Q: The target is a HEPN domain-containing protein from Methanobacteriaceae.

Target sequence: MDEVTALFNKAKNKLKNSKVLYEHGGYGDSVTLSYYAMFLSAKTLLIKRKCKFGKTHQNLIKEFSRVYVHEDTFDYNIYKYLASTQYLREEVDYNPIDRIDERIAKQKINQAEKFIKESEKFI

Starting minibinder: NKASNMSQEEKAKRFAEIVLENRGKSDEEIKAIIKEELGLSPEETMSLALAVIKFVNENRSYSFKEAFAIKMVAYEMLDDANDALAKQ

Predicted complex (target, then binder):
């Protein structure tokens, strides 16, 4: 299994596990896993095109936006799910996990599903 | 098998100890130690990983960095369990 296929499968597993955590009331952890599902999908697409990107999550997401949104046809509104979820993940890291409720966790699962579906167009 | 007499909570606590004691080793090395010491099937791995996440979230004595390190290993073991179950 090549690196692109393996990494994209890992992104899909993060989504599957975000749903498992959601079903068990782990809403903060569910959002974390939804974020990683989207982040690893974006990373997979950059690796597929042999793009170079910085080591930070912010630099990777910026390069993804340049290559796939500004210079190609990746849906801008779906891209924003990754960017907004990165911001929310940072708040969970600084704030008690109980600030993330069921509604937010379900919303982020739905967004991660759309992000993976959009990413599949470019695999 | 030392794990045969352990409760799920005792296994979750031991999981956390293994992660913190083996910082600096690769994720694959840490996962192997956990599987060997705790004797886990894919289903048991899923159940324990969820128990570990809950245990760490409820235990205020872990620093943020410690809690995050433990949960990252638990997330990876959930992935491994999903991969193993998908092949059945």
């Amino acid at each position: 299994m090549d690196e692109v296929t393996a990494l994209f499968n890992k992104a899909k597993n993060k989504l599957k596990n975000s749903k498992v955590l959601y079903e068990h009331g782990g809403y903060g952890d569910s959002v974390t896993l939804s974020y990683y599902a989207m982040f690893l999908s974006a990373k997979t697409l950059l690796i597929k095109r042999k793009c170079k990107f910085g080591k930070t999550h912010q630099n990777l997401i910026k390069e993804f936006s340049r290559v796939y949104v500004h210079e190609d046809t990746f849906d801008y509104n779906i891209y924003k799910y990754l960017a907004s979820t990165q911001y929310l993940r940072e708040e969970v890291d600084y704030n008690p996990i109980d600030r993330i409720d069921e509604r937010i966790a379900k919303q982020k699962i739905n967004q991660a599903e759309k992000f993976i579906k959009e990413s599949e167009k470019f695999i | 098998n030392k794990a045969s007499n352990m409760s799920q909570e005792e296994k979750a606590k031991r999981f956390a100890e293994i992660v913190l004691e083996n910082r600096g080793k690769s994720d694959e090395e840490i996962k192997a130690i956990i599987k060997e010491e705790l004797g886990l099937s894919p289903e048991e791995t899923m159940s324990l990983a969820l128990a570990v996440i809950k245990f760490v979230n409820e235990n205020r004595s872990y620093s943020f960095k410690e809690a995050f390190a433990i949960k990252m290993v638990a997330y990876e073991m959930l992935d491994d369990a999903n991969d193993a179950l998908a092949k059945q």

All structures and effects on binding here are computed, not measured.

Binder residue M72, in helix 4, rests against target Y36. Is the M72E variant predicted to bind worse than the starting design?

A: No, better, and it becomes the incumbent. Glutamate still lies against Y36 and adds a hydrogen bond, probably because its carboxylate suits the tyrosine hydroxyl better than methionine does.

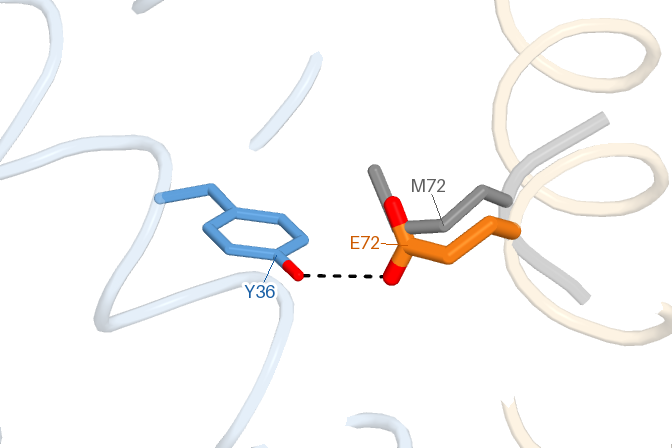
M72E beside target Y36, with the old side chain gray, the new one orange and target residues blue. Each close-up shows one of several predicted models, with close polar atoms joined by dashes; the description keeps to bonds found in a majority of the models.

Q: Binder N57, in helix 3, hydrogen-bonds to target D29. Choose one label for N57P: beneficial, detrimental or neutral.

A: Strongly detrimental, by prediction. Proline makes no lasting target contact, and binder Y75 shifts its packing from target D29 toward Y36. Proline cannot donate the hydrogen bond and may also distort the helix.

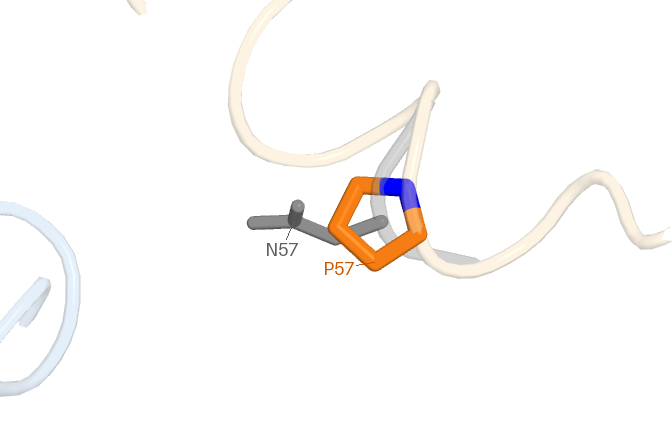
N57P, with the earlier binder laid onto the new pose.

Q: Binder Y75, in helix 4, hydrogen-bonds to target D29 and sits against D29 and L33. Is the interaction likely to be reinforced by Y75N?

A: No, likely badly undermined. The binder can no longer be placed reliably. A small polar side chain presumably cannot cover the surface that the ring does.

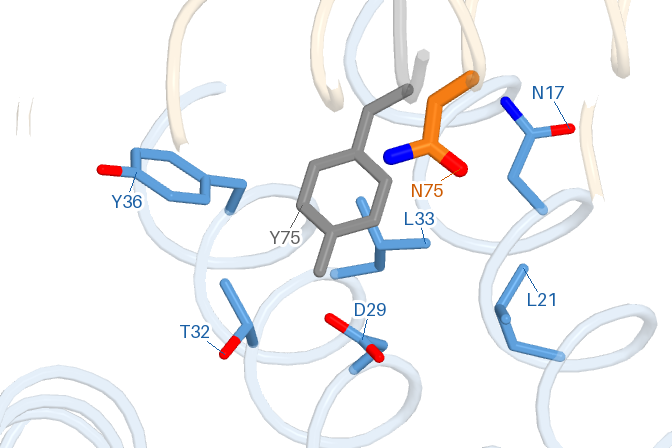
Y75N among target D29, T32, L33 and Y36.

Q: Binder N57 bonds to target D29, F64 leans on D93, F68 grazes Y36, and E72 bonds to Y36. N57L, F64R, F68W and E72D together: keep or toss?

A: Toss; predicted binding worsens sharply, and the binding geometry becomes uncertain. Leucine cannot hydrogen-bond to D29 and aspartate may fall short of Y36, but no single replacement can be blamed.

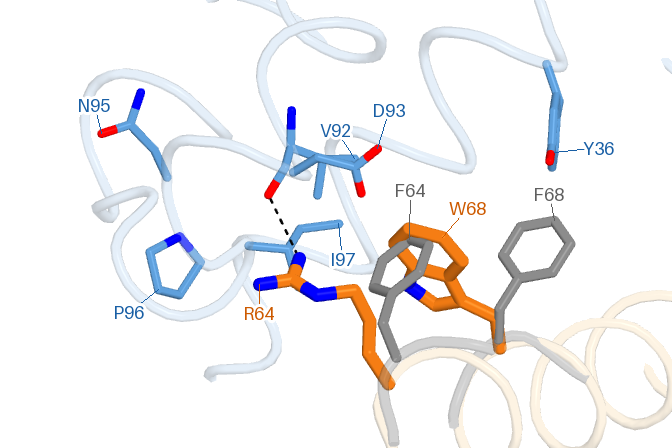
F64R and F68W near target Y36 and D93.

Q: Binder L50, in helix 3, touches target V20, L21 and H24. Hypothetically, would L50M make binding worse or better?

A: Worse, in the model. Methionine touches the same three residues, so the contacts do not explain the loss.

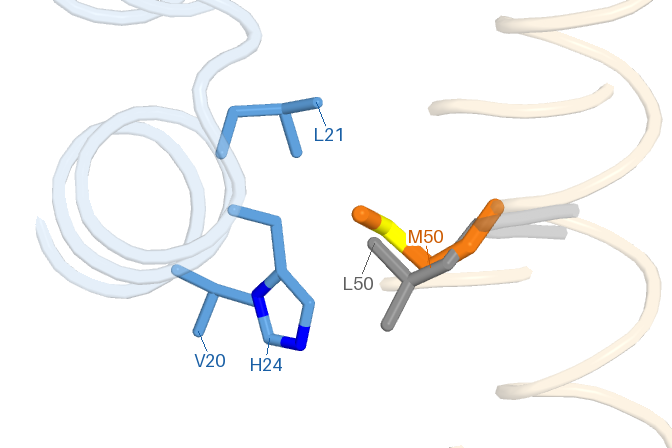
L50M beside target V20, L21 and H24.

Q: On helix 4, binder F68 brushes target Y36, Y75 engages D29 and L33, L78 touches N17, and D79 bonds to K14 and N17. Is a variant with F68W, Y75F, L78N and D79E predicted to bind worse than the incumbent?

A: Yes, far worse, with no trustworthy arrangement of the two chains. Much of the helix face changes at once, so the cause is unresolved.

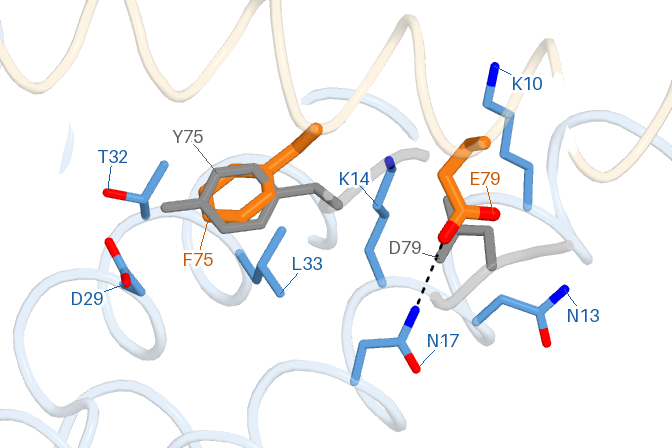
Y75F and D79E near target K14, N17, D29 and L33.

Q: Back to binder N57 and its hydrogen bond with target D29. Is N57H beneficial, detrimental or neutral?

A: Detrimental, as predicted. Histidine keeps the bond and presses against D29, while binder F64 picks up target Y94. A hydrogen bond alone seems insufficient; the ring may fit less well than the compact amide.

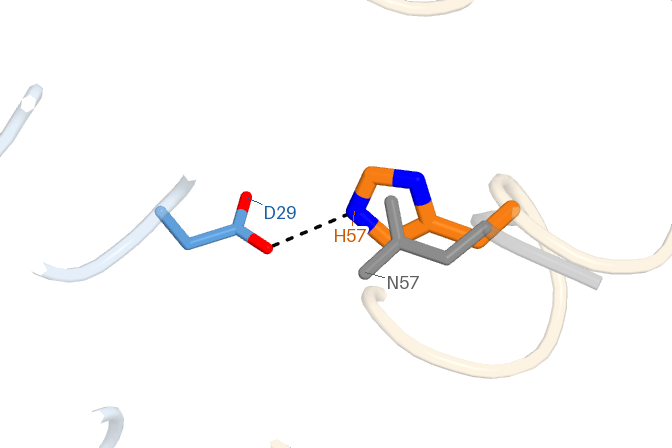
N57H beside target D29.

Q: Binder I53, in helix 3, lies against target L21 and D29. Is I53Q likely to reinforce the interaction?

A: No, it likely weakens it severely, leaving no dependable pose. A polar amide is plausibly a poor substitute for branched hydrocarbon next to L21.

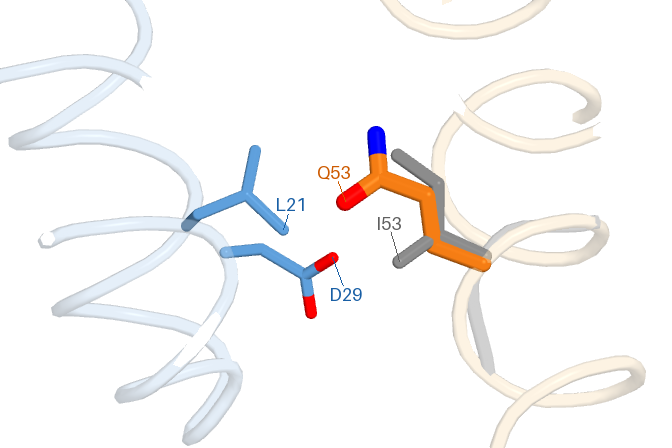
I53Q laid onto the earlier design's pose, near target L21 and D29.

Q: Binder I53 touches target L21 and D29, K71 forms a salt bridge with D29, E72 bonds to Y36, and D79 to K14 and N17. Keep or toss I53V, K71L, E72Q and D79A as a set?

A: Toss; computed binding drops steeply and the binder's position is unclear. Removing two salt-bridging side chains is a plausible cause, though their effects cannot be separated from the rest.

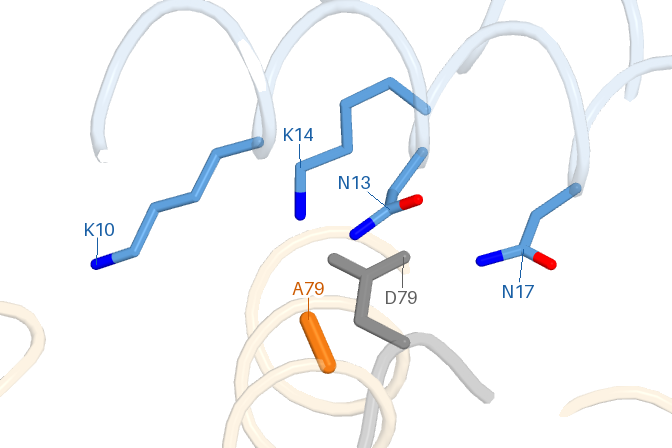
D79A near target K10, N13, K14 and N17.

Q: Binder F64, in helix 4, rests on target D93. Would F64Y make binding worse or better?

A: Neither, by prediction, so F64 stays. Tyrosine keeps the D93 contact, and binder Y75 also meets target Y36. The added hydroxyl finds no bonding partner on the target, suggesting that either ring serves.

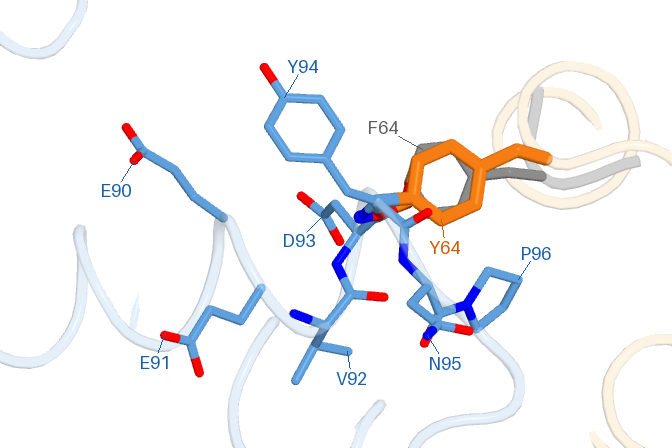
F64Y near target V92, D93 and Y94.

Q: Binder E72 bonds to target Y36, E76 pairs with K10 and K14, L78 touches N17, and D79 bonds to K14 and N17. Is the E72D, E76Q, L78N, D79N variant expected to bind worse?

A: Yes, much worse, and it cannot be positioned with confidence. Neutralizing both acids facing the target lysines could explain this, although the other replacements may contribute.

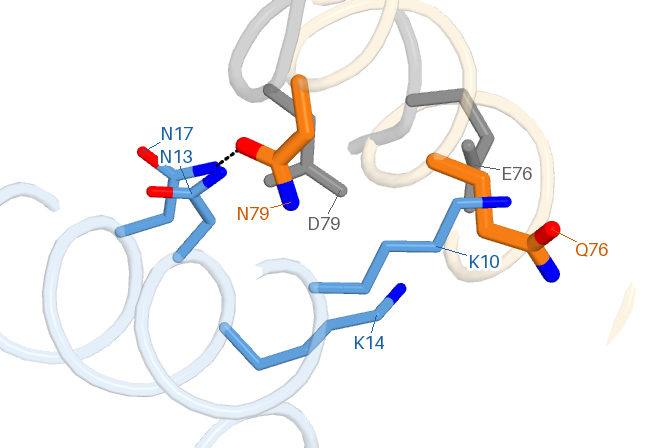
D79N and E76Q near target K10, N13, K14 and N17.

Q: Binder L78 touches only target N17. Which label fits L78M: beneficial, detrimental or neutral?

A: Beneficial in the model, making this the new incumbent. Methionine keeps N17 and extends to V20 and L21, while binder Y75 gains target Y36. The longer, flexible chain probably reaches a hydrophobic patch that leucine misses.

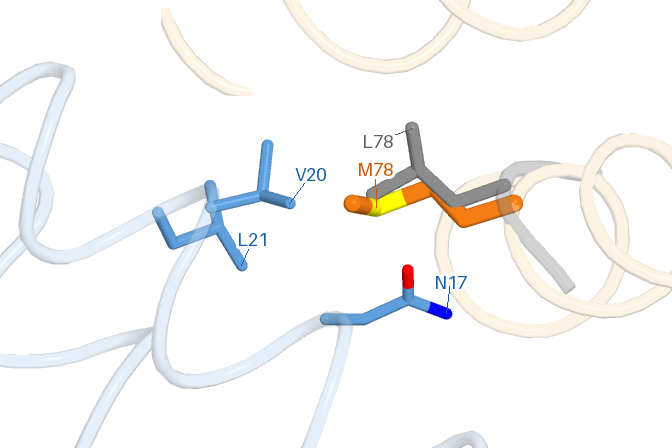
L78M beside target N17, V20 and L21.

Q: In helix 3, binder S47 and K54 have no steady target partners, and L50 touches target V20, L21 and H24. In helix 4, N82 touches K16 and bonds to N17. Are S47K, L50V, K54L and N82Q together likely to reinforce the interaction?

A: Yes, likely reinforced, and all four pass into the incumbent. K47 makes no steady contact, V50 retains only target H24, and L54 skims H24 and G26. Q82 keeps its N17 bond and lies along N13, K16 and N17. Binder M78 and D79 gain backbone hydrogen bonds with target N17 and N13, respectively. Helix 4 may sit more snugly, but no one replacement can take the credit.

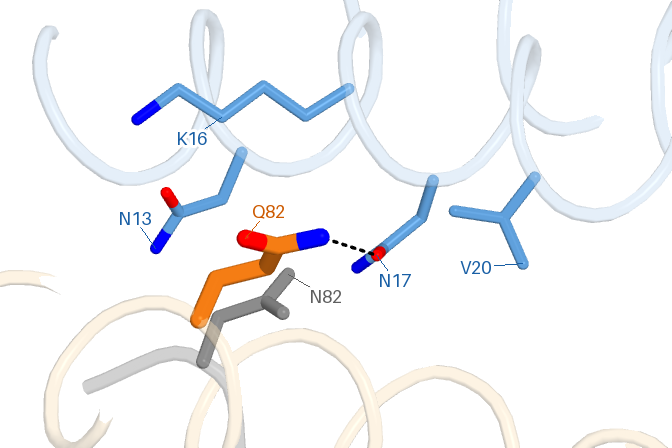
N82Q near target N13, K16, N17 and V20.

Q: Binder E72 bonds to target Y36, Y75 spans D29, T32, L33 and Y36, M78 covers N17, V20 and L21, and D83 bonds to N9 and N13. E72D, Y75W, M78R and D83N: keep or toss?

A: Toss; predicted binding falls greatly and no convincing pose emerges. Tryptophan may crowd its site, and arginine brings charge to a hydrophobic patch, but neither is tested alone.

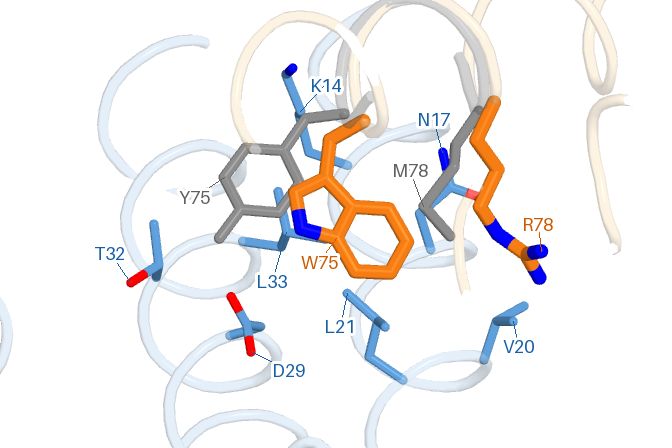
Y75W and M78R laid onto the earlier design's pose, near target V20, L21, D29 and L33.

Q: Binder M46, in helix 3, only brushes target N17 and V20. Would M46N make binding worse or better?

A: Worse, as computed. Asparagine keeps just a faint contact with N17. Nonpolar cover near V20 may matter, though such light contacts are a thin explanation.

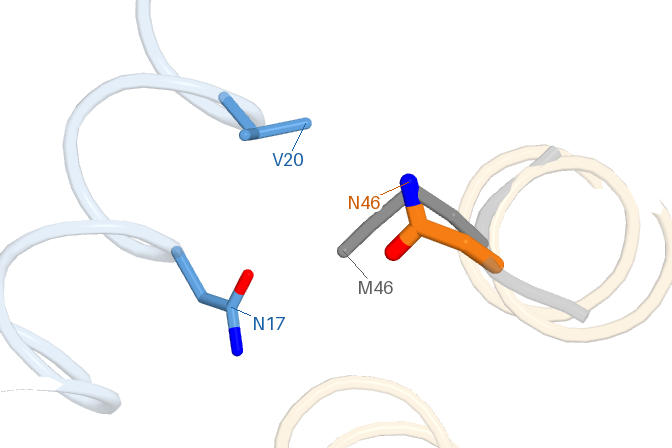
M46N near target N17 and V20.

Q: Binder V50 sits against target H24. Is the V50Y variant predicted to bind worse than the incumbent?

A: Yes, worse. Tyrosine reaches V20 and L21 and hydrogen-bonds to H24, yet binder E72 loses its packing against target Y36. The bulky ring may nudge the binder out of its best fit. Like L50M, it suggests that longer side chains do not help here.

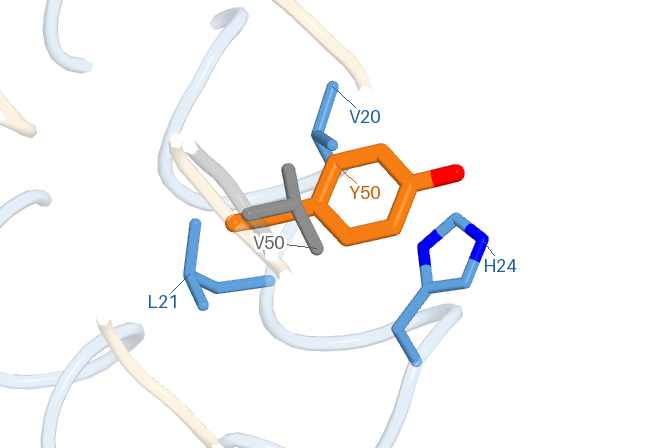
V50Y beside target V20, L21 and H24.

Q: Binder D79 forms a salt bridge with target K14, a hydrogen bond with N17 and a backbone hydrogen bond with N13. Is D79E beneficial, detrimental or neutral?

A: Severely detrimental, by prediction. Glutamate keeps the K14 bridge and touches K10 but loses both hydrogen bonds. Binder E76 also loses its bridges to target K10 and K14, and M78 its backbone bond with N17, though Y75 gains L21. The charge is unchanged, so the extra methylene probably disrupts a closely spaced network.

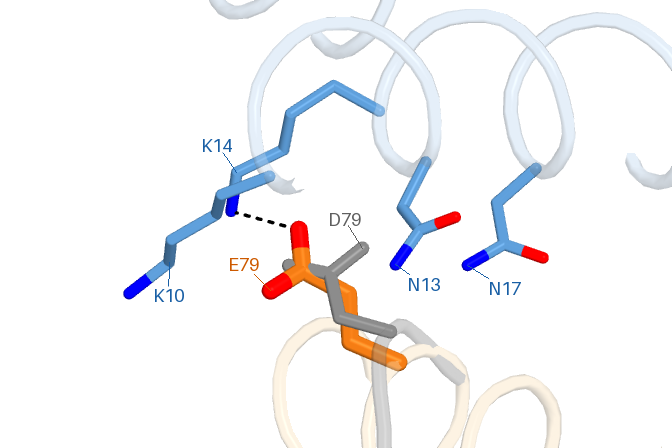
D79E near target K10, N13, K14 and N17.

Q: Binder Y75 hydrogen-bonds to target D29 and lies across D29, T32, L33 and Y36. Is Y75F likely to reinforce the interaction?

A: No, it likely leaves it about as is, and Y75 stays. Phenylalanine loses the hydrogen bond but keeps the same packing partners. Set beside Y75N, this suggests that the ring matters more than the hydroxyl.

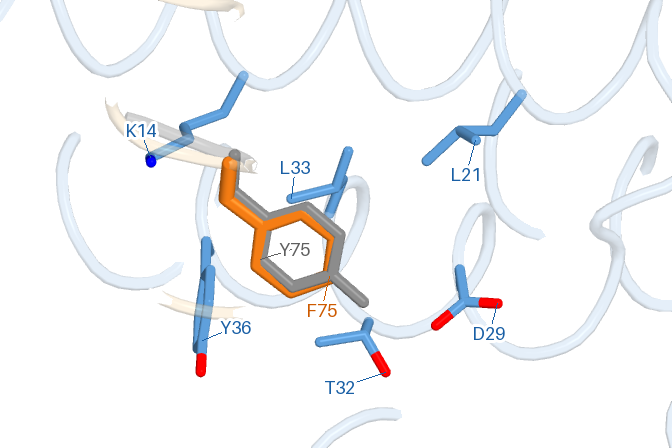
Y75F among target D29, T32, L33 and Y36.

Q: Which design comes out best overall?

A: The one carrying S47K, L50V, K54L, M72E, L78M and N82Q. It is predicted to bind far better than the start, with a confidently modelled interface.

Final sequence: NKASNMSQEEKAKRFAEIVLENRGKSDEEIKAIIKEELGLSPEETMKLAVAVILFVNENRSYSFKEAFAIKEVAYEMMDDAQDALAKQ

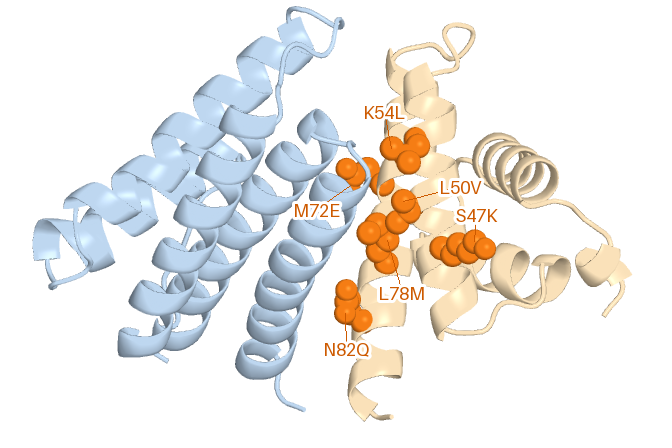
The final complex, with the target pale blue, the binder pale orange and the side chains that differ from the start as orange spheres.

Q: What does this target want from a binder?

A: The predictions favor a helix 4 face that combines acids with nonpolar packing. Binder E72 bonds to target Y36, an aromatic ring at 75 covers D29, T32, L33 and Y36, and M78 reaches V20 and L21. Position 79 favors aspartate specifically, linking target N13, K14 and N17, while either phenylalanine or tyrosine serves at 64. On helix 3, the predictions favor hydrophobic I53 against target L21, the small amide of N57 toward D29, and methionine over asparagine at 46.

The best design also pairs binder K71 with target D29, E76 with K10 and K14, Q82 with N17, and D83 with N9 and N13, though these positions are only ever changed in groups.

The predictions argue against asparagine at 75, glutamine at 53, proline or histidine at 57, long or bulky side chains at 50, and lengthening D79. Extra contacts seem to help only when the surrounding fit survives.